Interviewer: How does a nanobody grip a mostly helical patch of superoxide dismutase, where greasy side chains lie among charged and polar ones?

The target is: MKSHSSTYIIAAAAAIFSFTSATTVDAHCQVPCGIYSDDTVLKDLHTHQATIAKAMQQINELSKDANKNANQLTRWVNNKEEHATKIQETMSQYFLAQRLKLDEKESNKESYLKKLTLSHEIIVLAMKCKQGTDTGNAEKLHKAIDAFTTAYTAK

The starting nanobody is: EVQLLESGGGEVQPGGSLRLSCAASGFTLSGGQSSWYRQAPGKQREWVSVILFEDLILYAESVKGRFTISRDNAKNTLYLQMSSLRAEDTAVYYCAKRTIEFFLPGRTYWGQGTLVTVKP

Designer: It has to cover nonpolar surface while leaving polar groups with partners. Every structure and binding outcome here comes from computational prediction, not measurement. Numbering is sequential along each chain, without an antibody scheme. Each trial is compared with the incumbent, the best design so far.

Interviewer: In the binder's CDR3, Phe103 rests against target Gln88 and Ile123. What does F103S do?

Designer: It is predicted to bind more weakly. Serine finds no lasting partner and the binder shifts, probably because so small a side chain cannot cover the ring's patch.

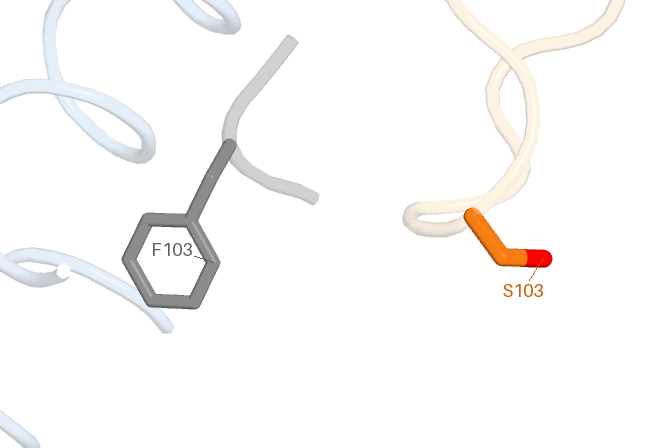
F103S, with the old binder laid onto the new pose, the old side chain gray and the new orange; target residues, blue in close-ups, are too distant to appear. Throughout, dashed lines are the polar contacts of just the one model drawn; the text follows the consensus of the predictions, so the two can differ.

Interviewer: And F102M with R107E, both in CDR3? Phe102 touches target Met127, and its backbone hydrogen-bonds to Gln88 and Lys130. Arg107 has no regular partner.

Designer: The pair scores below the incumbent. Methionine keeps those contacts and binder Arg98 gains a salt bridge to target Glu81, so the contacts don't explain the decline.

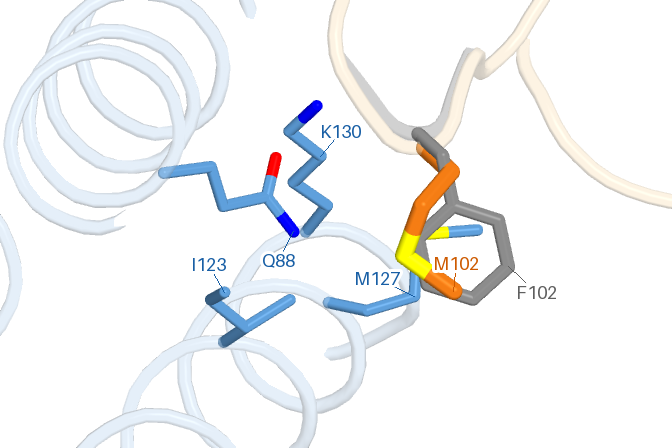
F102M beside target Gln88, Ile123, Met127 and Lys130.

Interviewer: CDR3's Leu104 only grazes target Thr85 and Lys130. What about L104R?

Designer: It is predicted to bind far more tightly and becomes the incumbent. In a shifted pose, backbone hydrogen bonds to target Lys130 and Gln88 pass from Phe102 to Arg104 and Phe103, respectively. Phe103 also reaches target Ser92, and Arg98 pairs with target Glu81. The gain may come from reseating the whole loop.

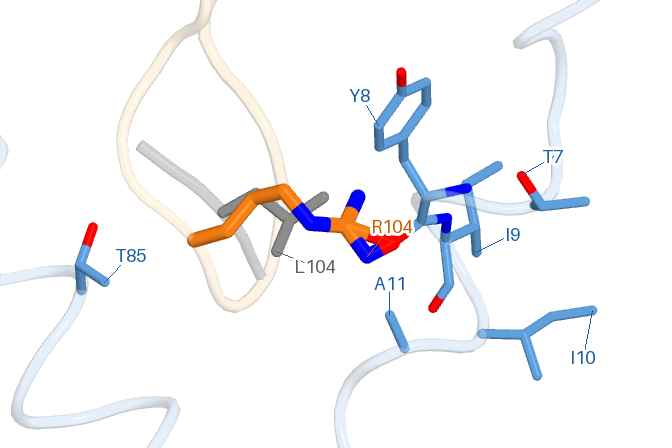
L104R with target Thr7 through Ala11 and Thr85.

Interviewer: What if R98Y and R104W replace the CDR3 arginines contacting target Glu81 and Lys130?

Designer: The calculation strongly disfavors that. It yields no reliable pose, so losing the salt bridge is only a possible cause, and neither replacement can be singled out.

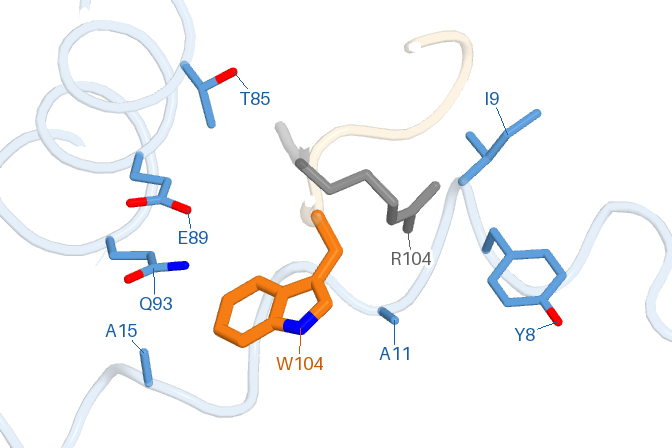
R104W laid onto the earlier pose, near target Tyr8, Thr85, Glu89 and Gln93.

Interviewer: Arg98 pairs with target Glu81, while Phe102 now lies against target Ile123 and Met127. How do R98K and F102M fare?

Designer: They score about level with the incumbent, which stays. Methionine covers the same residues, lysine hydrogen-bonds to target Asn78 instead, and Arg104's backbone bond is lost. Similar chemistry seems tolerable in this combination.

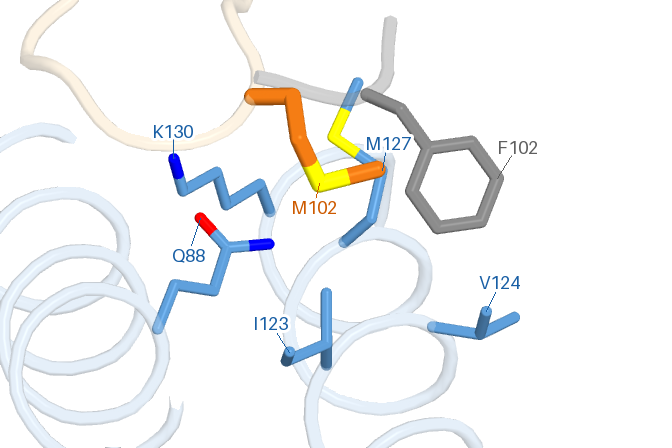
F102M among target Gln88, Ile123, Val124, Met127 and Lys130.

Interviewer: And F102I alone, at that same Ile123 and Met127 patch?

Designer: This is expected to be a weaker binder. Isoleucine merely brushes target Gln88, Met127 and Lys130, and Arg104's backbone bond goes. A short, branched side chain may lack the reach of phenylalanine or methionine.

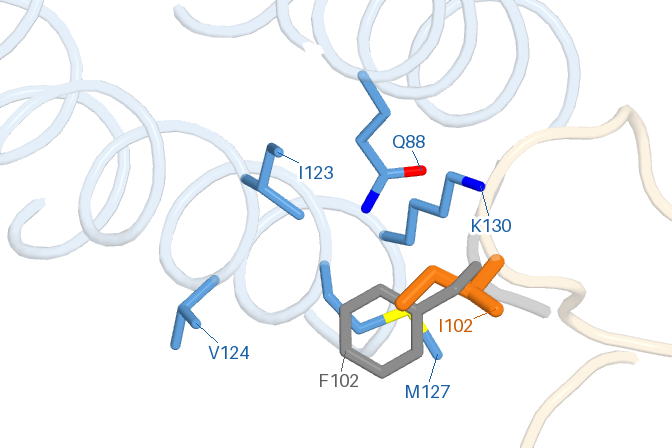
F102I among target Gln88, Ile123, Val124, Met127 and Lys130.

Interviewer: Arg104 bonds to target Lys130, while Arg107 remains unengaged. What follows from R104L with R107E?

Designer: They are predicted to destabilize the complex greatly. Leucine again only skims target Thr85 and Lys130, Glu107 finds no partner, and Phe103 loses its backbone bond to target Gln88. This probably undoes the earlier reseating.

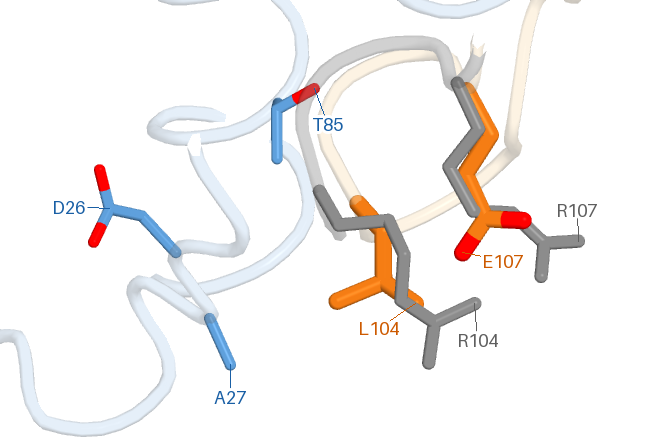
R104L and R107E, with the old binder laid onto the new pose, near target Asp26, Ala27 and Thr85.

Interviewer: What about R98H with R107W, changing the partner of target Glu81 and that unengaged arginine?

Designer: Weaker binding is predicted. Histidine hardly reaches Glu81, and tryptophan makes no lasting contact. Being shorter and mostly neutral, histidine plausibly serves this acid poorly, though its effect isn't isolated.

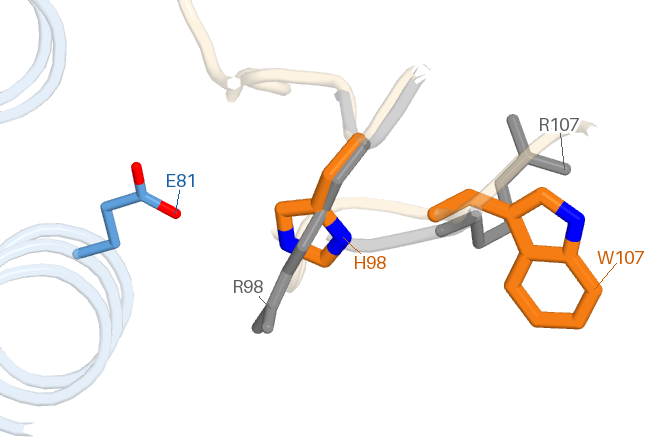
R98H and R107W, with the old binder laid onto the new pose, and target Glu81.

Interviewer: In CDR2, Phe53 spans target Val77, Gln131, Gly132 and Thr133. What does F53P do?

Designer: It scores below the incumbent. Proline retains only Val77, although binder Glu54 moves against Gly132 and Thr133, and Arg104's backbone bond disappears. Proline likely covers too little and may constrain the loop.

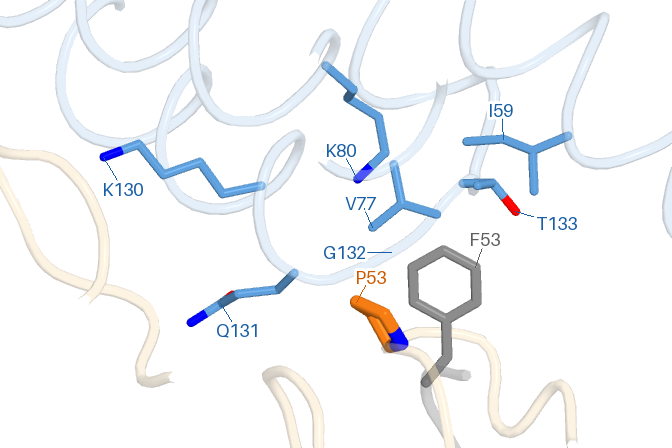
F53P near target Val77, Lys80, Gln131, Gly132 and Thr133.

Interviewer: Suppose R104L, at the contact with target Lys130, comes with R107Q at the unengaged position?

Designer: That is expected to be a much weaker binder. Leu104 makes only glancing contact and Gln107 nothing steady, while Phe103 loses target Ser92 and yields its Gln88 backbone bond to Phe102. With either replacement at 107, leucine's return is the likely cause.

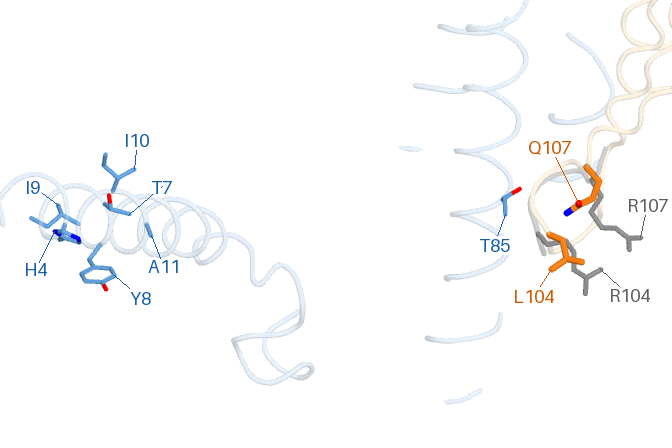
R104L and R107Q with target His4, Thr7 through Ala11, and Thr85.

Interviewer: CDR1's Gln33 hydrogen-bonds to target Asn78, and Phe53 covers target Val77 and Gln131 through Thr133. What about Q33R with F53I?

Designer: The calculation favors this pair, making it the incumbent. Arg33 keeps Asn78 and adds a salt bridge to target Glu81. Ile53 holds Val77, Gln131 and Gly132, while the shifted pose brings binder Leu52 against target Leu73 and Val77. Both charge pairing and packing may contribute, but their shares are unknown.

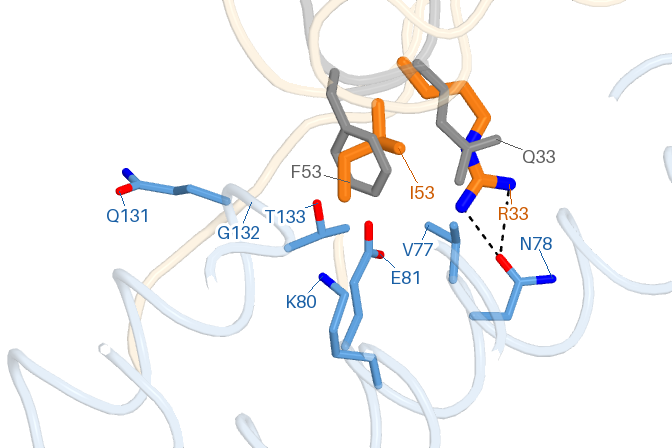
F53I and Q33R with target Val77, Asn78, Glu81, Gln131 and Gly132.

Interviewer: Phe102 still meets target Ile123 and Met127. How does F102I fare in this background?

Designer: It is again predicted to bind more weakly. Isoleucine holds Met127 but not Ile123, and Arg104's backbone bond is lost, which fits the idea of insufficient reach.

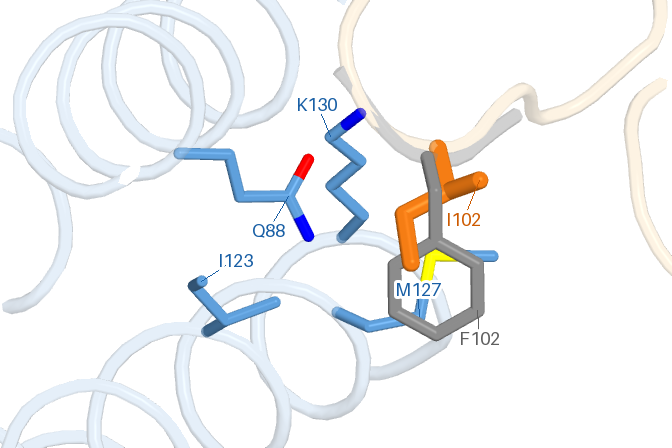
F102I beside target Gln88, Ile123, Met127 and Lys130.

Interviewer: Phe103 contacts target Gln88, Ser92 and Ile123, and Arg107 nothing consistently. What happens with F103R and R107T?

Designer: They are disfavored by the calculation. Arg103 keeps the Gln88 backbone bond and touches target Glu89, but leaves Ser92 and Ile123, while Thr107 stays free. Binder Ile100 and Phe102 also lose target Met127, so reduced nonpolar packing is a plausible reason.

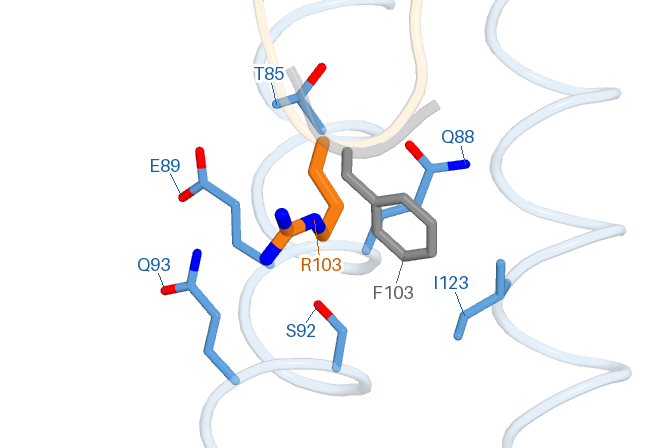
F103R near target Gln88, Glu89, Ser92 and Ile123.

Interviewer: CDR2's Leu56 sits against target Leu73, and Phe102 against target Ile123 and Met127. What about L56E with F102D?

Designer: That scores far below the incumbent, with no dependable pose. Placing carboxylates against greasy surfaces is probably costly, though either replacement could dominate.

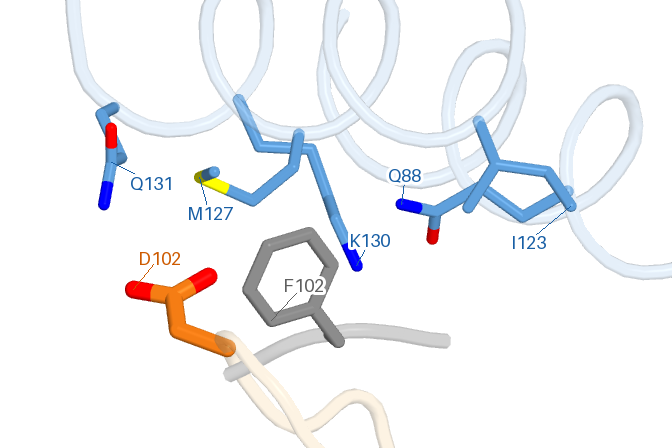
F102D with target Gln88, Ile123, Met127, Lys130 and Gln131.

Interviewer: Leu58, also in CDR2, touches target Ala66 and Ala70. What does L58A do?

Designer: Predicted binding is essentially unchanged, and the incumbent stays. Alanine keeps only Ala66, and Arg33's salt bridge is lost, but Ile53 and Glu54 gain packing against target Thr133, perhaps compensating.

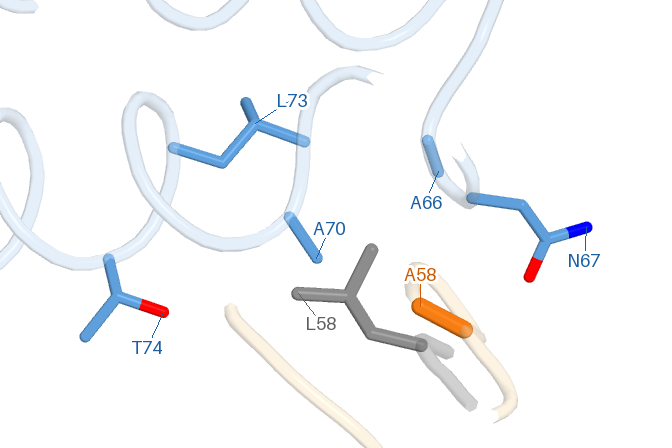
L58A near target Ala66, Asn67, Ala70 and Leu73.

Interviewer: Ile53 meets target Val77, Gln131 and Gly132, and the backbone of CDR3's Glu101 bonds to target Lys130. And I53A with E101P?

Designer: Much weaker binding is predicted. Pro101 keeps its bond, but Ala53 loses steady contact, and the hydrogen bonds from Glu54 to target Thr133 and Arg104 to Lys130 disappear. Lost bulk at 53 may be responsible, as may proline's rigidity.

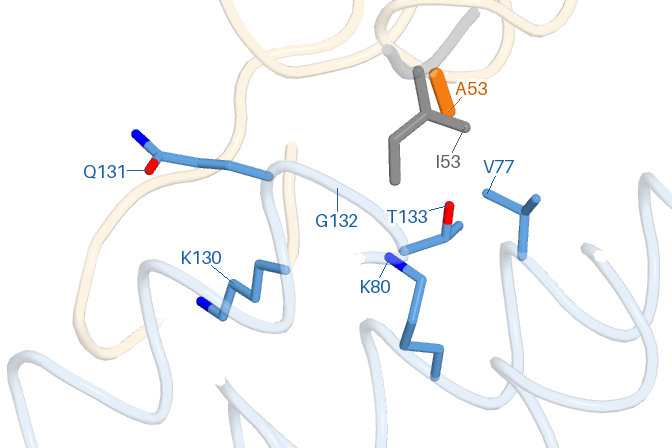
I53A near target Val77, Lys130, Gln131, Gly132 and Thr133.

Interviewer: Which design is best overall?

Designer: The one carrying Q33R, F53I and L104R, predicted to bind far more tightly than the start, with a confidently modelled interface.

Its sequence is: EVQLLESGGGEVQPGGSLRLSCAASGFTLSGGRSSWYRQAPGKQREWVSVILIEDLILYAESVKGRFTISRDNAKNTLYLQMSSLRAEDTAVYYCAKRTIEFFRPGRTYWGQGTLVTVKP

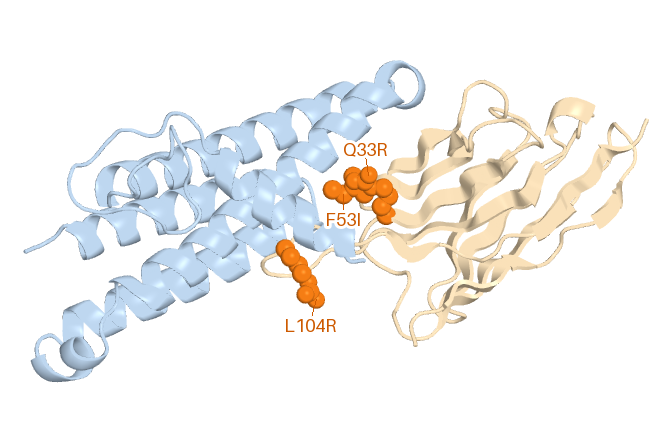
The final complex, with the target pale blue, the binder pale orange and the side chains changed from the start as orange spheres.

Interviewer: What does this target want from a binder?

Designer: The predictions favor large nonpolar side chains in CDR3: Phe102 and Phe103, alongside Ile100, cover target Ile123 and Met127. They favor arginine over leucine at 104, apparently for how the loop's backbone then meets target Gln88 and Lys130. In CDR2, they favor a substantial hydrophobic residue at 53, with Leu52 and Leu56 covering the target helix around Leu73, while 58 tolerates alanine. Arginines at 33 and 98 suit target Glu81, although neither is changed alone.

They disfavor serine at 103, isoleucine at 102 and proline at 53. Paired replacements also caution against alanine at 53 and against charges at 56, 102 or 103.